# Tuning a minibinder against an ArsR/SmtB family transcription factor

The target is an ArsR/SmtB family transcription factor from Paraburkholderia sp. BCC1885.

Target sequence: MLKISGDNWTMPADTINIDAILKALTHPFRRQVLIWLADPEAYFPVRDHLSSAGVPAGIIGMRSGLSQSTVSVHLAQLEQARLVVTKRLGQWVLLSRNESVIHDFADWVDATVADGIERHRLRSRSITQRRQSRAAKRNLGT

Starting binder sequence: SDAEELLDEAGEALDEFGDDAEEEEVIKLFDKYKDKFAEALGESSEESQEAFRLFSLYKDFKIQRIREVKERRRRR

Predicted complex (target, then binder):
């Protein structure tokens, strides 16, 4: 199964769960949390530095305006996908980005989804044109 | 540990304040627990110092949230 037919097919990475990551990224709030955690000093300004271990879940909740239970469900989905790393101090949970998982996911997208399309060179441009043509409710000029 | 238990207790107490709370009451709660944390920090551990820093950070964000809500209501 490896090295099949001389194609540049690459197997999914063993250390990440693609389906869990894709599911986690479907919700805009979960994407927003990842953005916040990429630059916590910009999004959670305080007089002192934030903990190097991460941003407390309660502070993420306060910034979101969502209920604590709603935020907890979202953060659990990010943790399940391993997109975030948690550290506990008592019942407090500190969150930071899991940069290695995020990087491996970006590599998977590039190598598996985008690169496969790019192997058909000018066809990549055709796919883009066809995608626009297939968009619902557009008047096609062909 | 005593620092973790105190952090959990203090955090739950801060969580009782809603966005419509008075800033002064949050500060009073913080000052009450500050003395308790100072007693725990006499045992001097990295965990105790981190617990107090987290509590202080959480208090600052609670106050900031209260101020933001009051400002939006005043503009409306």
């Amino acid at each position: 199964m490896l090295k099949i037919s001389g194609d540049n097919w690459t197997m999914p990475a063993d250390t990440i769960n693609i389906d869990a990551i894709l599911k986690a990224l479907t919700h805009p709030f979960r994407r927003q949390v990842l953005i916040w955690l990429a630059d916590p000093e910009a999004y959670f300004p305080v007089r002192d530095h934030l903990s190097s271990a991460g941003v407390p879940a309660g502070i993420i909740g306060m910034r979101s305006g969502l209920s604590q239970s709603t935020v907890s469900v979202h953060l659990a989905q990010l943790e399940q996908a391993r997109l975030v790393v948690t550290k506990r101090l008592g019942q407090w949970v500190l969150l930071s980005r899991n940069e290695s998982v995020i990087h491996d996911f970006a590599d998977w997208v590039d190598a598996t989804v985008a690169d496969g399309i790019e192997r058909h060179r000018l066809r990549s441009r055709s796919i883009t044109q066809r995608r626009q043509s297939r968009a619902a409710k557009r008047n096609l000029g062909t | 540990s005593d620092a973790e238990e105190l952090l959990d207790e203090a955090g739950e107490a801060l969580d009782e304040f809603g966005d419509d709370a008075e800033e002064e009451e949050v500060i009073k709660l913080f000052d009450k627990y500050k003395d308790k944390f100072a007693e725990a920090l006499g045992e001097s551990s990295e965990e105790s110092q981190e617990a107090f820093r987290l509590f202080s950070l959480y208090k600052d964000f609670k106050i900031q949230r209260i101020r933001e809500v009051k400002e939006r209501r005043r503009r409306r």

Every structure and binding outcome here is a prediction from modeled complexes, not a measurement.

## Candidate 1: D19L

The binder's Asp19 sits in a loop and makes no steady contact with the target. With D19L, the complex is predicted to form more readily, and this candidate becomes the template, the design on which further substitutions are made.

Leu19 makes no steady contact either, so any benefit is probably indirect. Elsewhere, the binder's Phe61 and Arg65 pick up the target's Arg63 and Met62, respectively, while its Leu57 loses the target's Ile59.

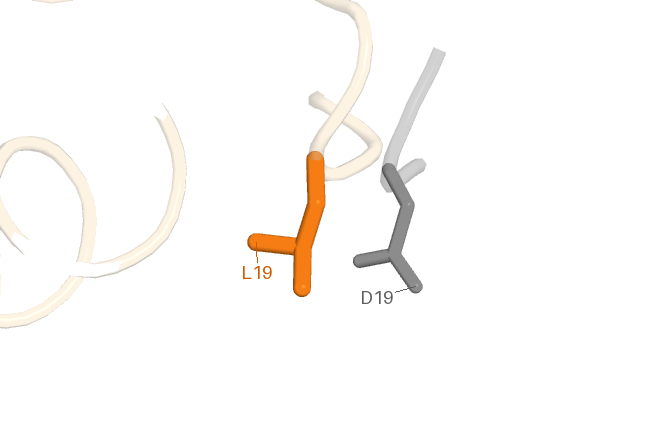
D19L, with no target residue near enough to draw; close-ups show the old side chain in gray, the new in orange and target residues in blue. The close-ups each come from a single predicted structure, whose polar contacts are dashed; the description keeps to bonds found in a majority of the models.

## Candidate 2: E50D

Glu50, in the binder's third helix, grazes the target's Ser51, Ala53, Leu89 and Leu94. E50D sends predicted binding sharply downward, and the template stays.

The variant has no reliable placement on the target. Aspartate keeps the charge but is one carbon shorter, so reach may matter here.

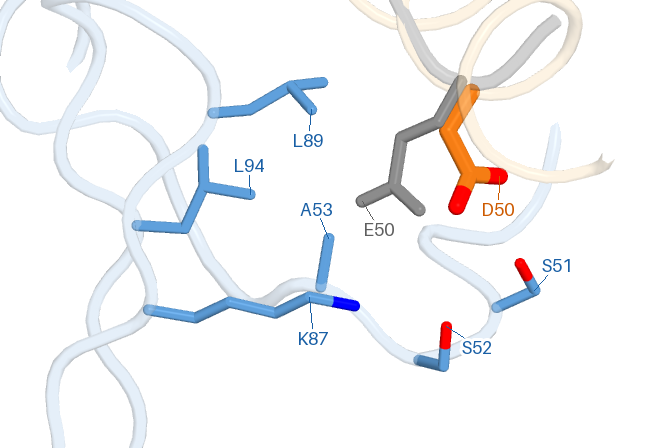
E50D beside the target's Ser51, Ala53, Leu89 and Leu94.

## Candidate 3: D8I

In the binder's first helix, Asp8 rests against the target's Gly90 and Gln91 and hydrogen-bonds to the Gln91 backbone. The D8I variant ranks far below the template for predicted binding and is dropped.

No convincing complex emerges. Isoleucine's side chain cannot make hydrogen bonds, which likely costs the binder an anchor on this target loop.

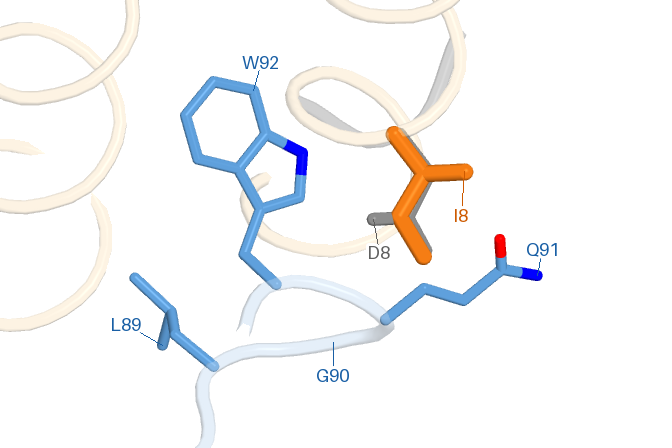
D8I laid onto the template's pose, near the target's Gly90 and Gln91.

## Candidate 4: G11V

Gly11, also in the binder's first helix, only brushes the target's Trp92. After G11V, the binder is expected to lose much of its affinity, so glycine stays.

The model cannot place this variant with confidence. A branched side chain may crowd the tryptophan where glycine leaves room.

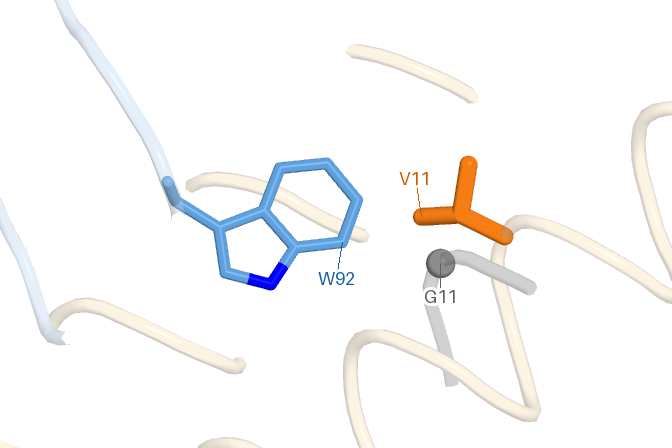
G11V next to the target's Trp92.

## Candidate 5: Y58N

The binder's Tyr58, in helix three, lies against the target's Gly58, Ile59, Met62 and Trp92. With Y58N, the complex is predicted to form far less readily, and the template is unchanged.

No dependable binding arrangement appears. Small, polar asparagine probably cannot cover the greasy surface that the aromatic ring spans.

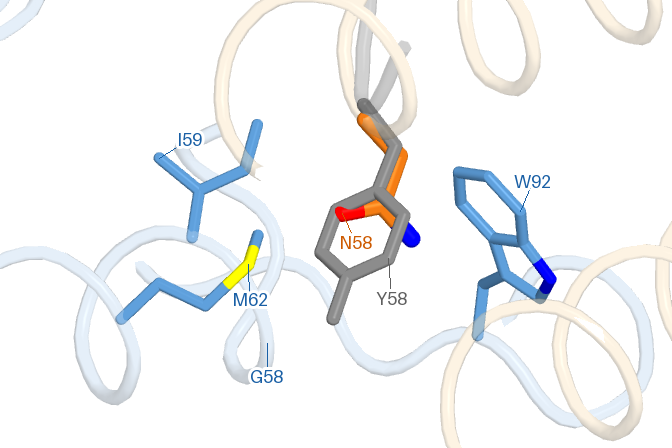
Y58N among the target's Gly58, Ile59, Met62 and Trp92.

## Candidate 6: D8N

D8N returns to the binder's Asp8, which touches the target's Gly90 and hydrogen-bonds to its Gln91 backbone. Predicted binding holds about level, and the template keeps aspartate.

Asn8 loses the Gly90 contact but still touches Gln91 and keeps the hydrogen bond. Set beside D8I, this suggests that the bond matters more than the negative charge.

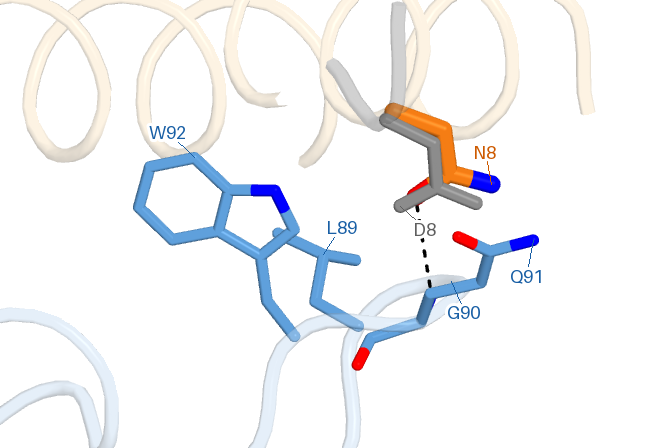
D8N beside the target's Gly90 and Gln91.

## Candidate 7: K62R

Lys62, in the binder's third helix, leans on the target's Met62. Compared with the template, K62R ranks far lower for predicted binding and is set aside.

The variant finds no settled position. Arginine preserves the positive charge, so its broader tip may be the problem.

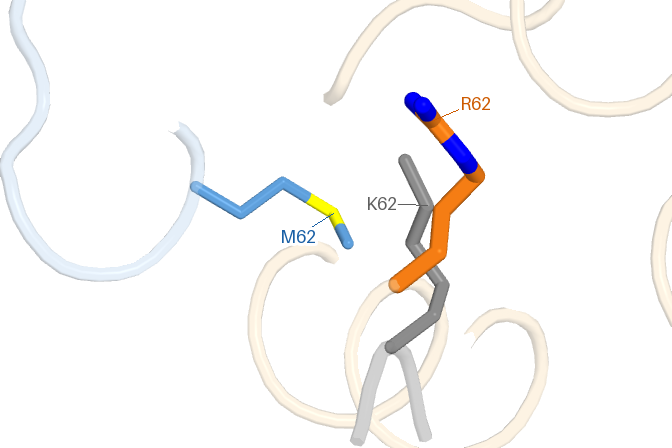
K62R next to the target's Met62.

## Candidate 8: E4Q

Near the start of the binder's first helix, Glu4 contacts the target's Leu89 and Gly90. After E4Q, expected affinity roughly matches that of the template, which stays in place.

Gln4 makes the same contacts, and the binder's Leu57 regains the target's Ile59. The two side chains are similar in shape, so the charge appears dispensable.

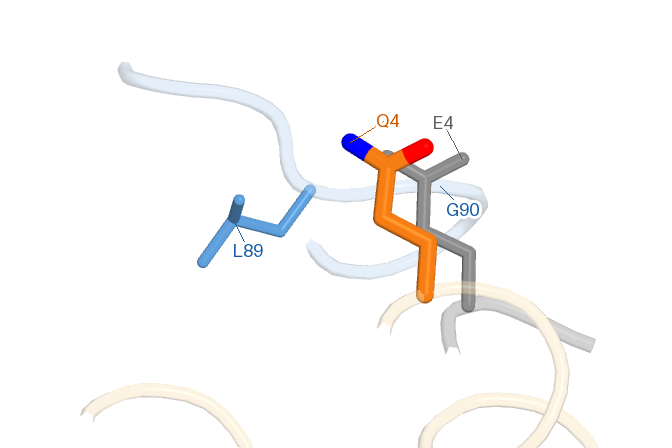
E4Q beside the target's Leu89 and Gly90.

## Candidate 9: L54F

The binder's Leu54, in helix three, nestles against Trp92 and Leu94 on a target strand. With L54F, the modeled complex forms much less readily, and leucine is retained.

There is no trustworthy docked structure. Phenylalanine is also hydrophobic, but its larger, rigid ring probably does not fit the space.

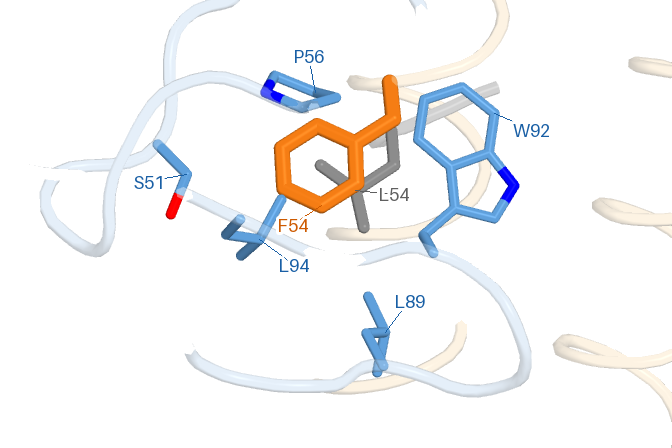
L54F near the target's Pro56, Trp92 and Leu94.

## Candidate 10: F61Y

Phe61, in the binder's third helix, touches the target's Phe44, Val46, Ile59, Met62 and Arg63. F61Y moves predicted binding upward, and this candidate becomes the template.

Tyr61 has the same neighbors, so the contacts do not explain the gain. Its hydroxyl may suit the polar rim of this largely hydrophobic patch, though no new hydrogen bond is seen.

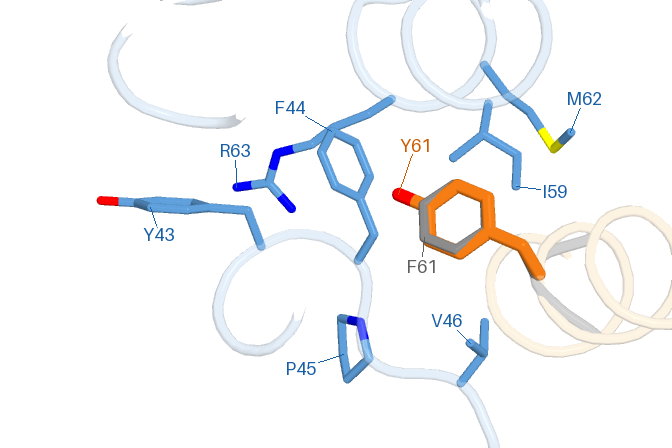
F61Y among the target's Phe44, Val46, Ile59, Met62 and Arg63.

## Candidate 11: Y58E

Y58E replaces the binder's ring that spans the target's Gly58, Ile59, Met62 and Trp92. The variant ranks below the template for predicted binding and is not kept.

Glu58 holds on to Gly58 and Met62 but loses Ile59 and Trp92, while the binder's Glu4 and Leu7 slip off the target's Leu89, and Glu4 off Gly90 too. The binder's Arg53 gains a salt bridge to the target's Asp48, and its Phe55 reaches Trp92, apparently without making up the difference. As with asparagine, a polar side chain seems a poor replacement for the ring.

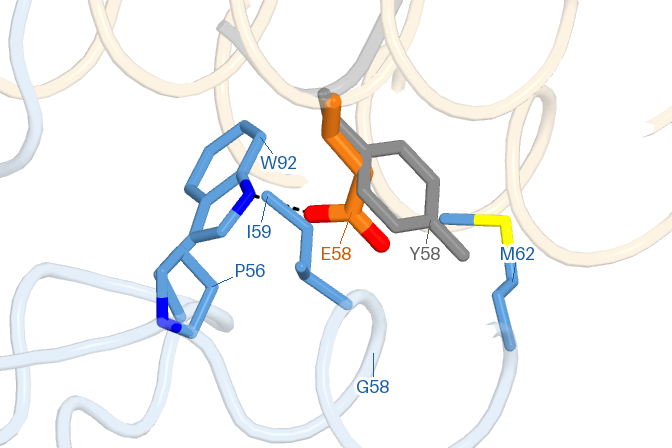
Y58E near the target's Gly58, Ile59, Met62 and Trp92.

## Candidate 12: L14M

Leu14, in the binder's first helix, has no lasting contact with the target. After L14M, the binder is predicted to gain affinity, and the template now carries D19L, F61Y and L14M.

Met14 also stays clear of the target, leaving the gain unexplained by contacts. Flexible methionine might adjust how the binder's own helices sit together.

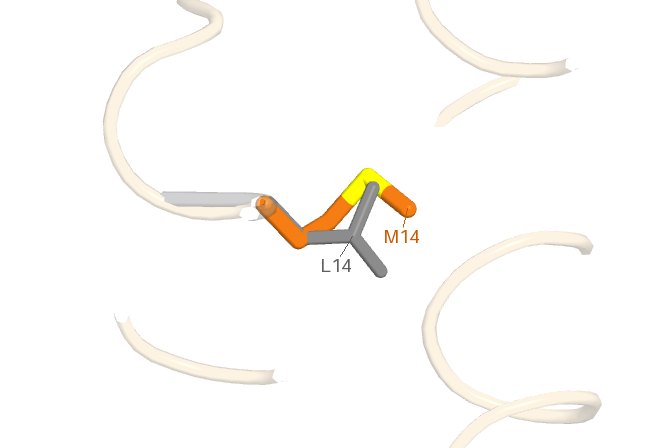
L14M, with no target residue close enough to draw.

## Candidate 13: G11P

G11P revisits the binder's Gly11 and its light touch on the target's Trp92. The complex is predicted to form far less readily, so the template stands.

The variant cannot be positioned reliably. Proline disrupts helices and, like valine, adds bulk where there may be no room.

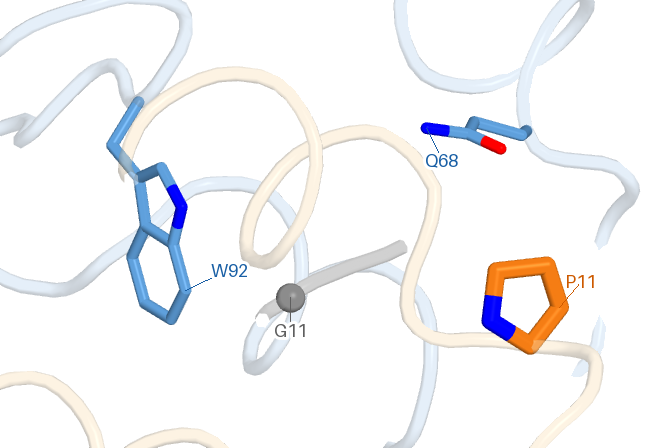
G11P laid onto the template's pose, with the target's Gln68 and Trp92.

## Candidate 14: K62Q

K62Q changes the binder's lysine that rests on the target's Met62. Predicted binding drops steeply, and lysine stays.

No credible complex results. Since both charged arginine and neutral glutamine fare badly, lysine's long, slender chain may be what counts, although one contact hardly explains such sensitivity.

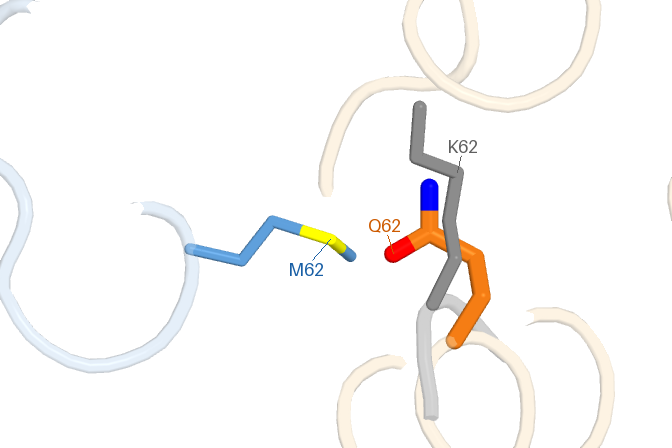
K62Q next to the target's Met62.

## Candidate 15: D60E

Asp60, in the binder's third helix, touches the target's Val46 and sits near the like charge of its Asp48. D60E ranks about equal to the template for predicted binding and is not adopted.

Glu60 keeps Val46, escapes the close approach to Asp48, and reaches the target's Arg47, hydrogen-bonding to its backbone. These contacts may be too exposed to water to add much.

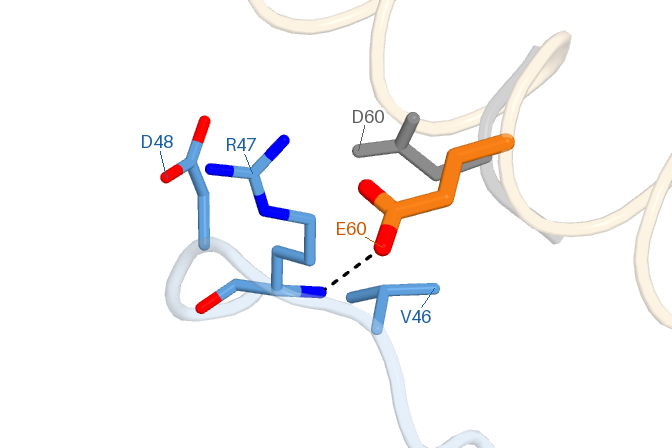
D60E beside the target's Val46, Arg47 and Asp48.

## Candidate 16: Y61F

Y61F removes the hydroxyl from the binder's Tyr61, which contacts the target's Phe44, Val46, Ile59, Met62 and Arg63. The binder is expected to lose affinity, so tyrosine remains.

Phe61 keeps every neighbor but Val46. It did touch Val46 in the earlier template, so that loss may not be the whole reason, but both comparisons favor tyrosine.

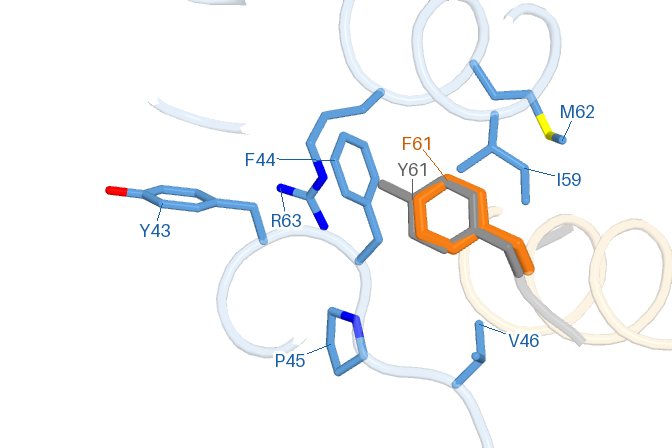
Y61F among the target's Phe44, Val46, Ile59, Met62 and Arg63.

## Candidate 17: D60N

D60N neutralizes the binder's Asp60, which lies against the target's Val46 and near its Asp48. The complex is predicted to form about as readily, and the template is unchanged.

Asn60 gives up Val46 and hydrogen-bonds to Asp48. The binder's Ser56 also bonds to Asp48 and its Gln64 to the target's Pro45 backbone, while its Tyr61 loses the target's Arg63. Gains and losses may cancel, or this edge may simply contribute little.

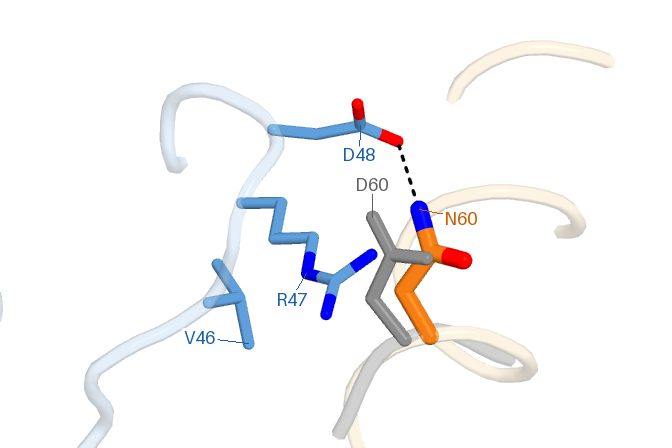
D60N beside the target's Val46, Arg47 and Asp48.

## Candidate 18: S56A

Ser56, in the binder's third helix, just skims the target's Asp48. S56A leaves predicted binding about where it was and is not carried forward.

Ala56 has no steady target contact. The binder's Arg53 loses its hydrogen bond to the target's His49 backbone, and its Asp60 no longer sits close to Asp48, again suggesting a forgiving edge.

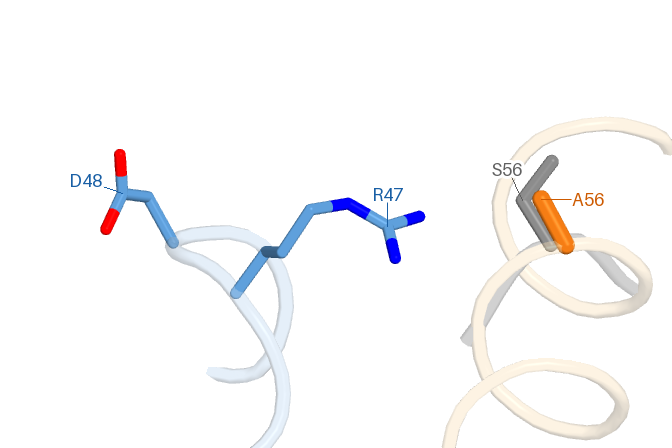
S56A near the target's Arg47 and Asp48.

## What this target wants from a binder

The best design is candidate 12, which combines L14M, D19L and F61Y. It is predicted to bind far better than the starting design, with a confidently modeled interface.

Final binder sequence: SDAEELLDEAGEAMDEFGLDAEEEEVIKLFDKYKDKFAEALGESSEESQEAFRLFSLYKDYKIQRIREVKERRRRR

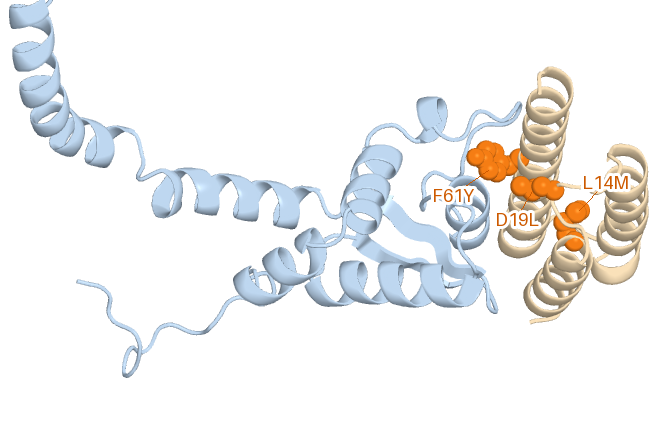
The final complex, with the target in pale blue, the binder in pale orange and the side chains changed by L14M, D19L and F61Y as orange spheres.

The predictions favor a hydrophobic face on the binder's third helix. Leu54 meets the target's Trp92 and Leu94, Tyr58 spans its Ile59, Met62 and Trp92, and Tyr61 covers the patch around its Phe44 and Val46. The binder's Leu57, never varied, adds contact with the target's Val46, Asp48 and Leu50. Lysine is preferred at binder position 62 and glutamate at 50.

The binder's first helix holds the target from Leu89 to Trp92, with the untested Leu7 touching both and making a backbone hydrogen bond to Trp92. Here the models favor a small hydrogen-bonding side chain at position 8 and glycine at 11. Away from the interface, they prefer Met14 and Leu19, for reasons that remain unclear.

Binder positions 4, 56 and 60 tolerate the conservative substitutions tried, and extra hydrogen bonds around the target's Asp48 bring no predicted gain. The predictions argue against added bulk at 11 or 54, a shorter side chain at 50, isoleucine at 8, asparagine or glutamate at 58, and arginine or glutamine at 62.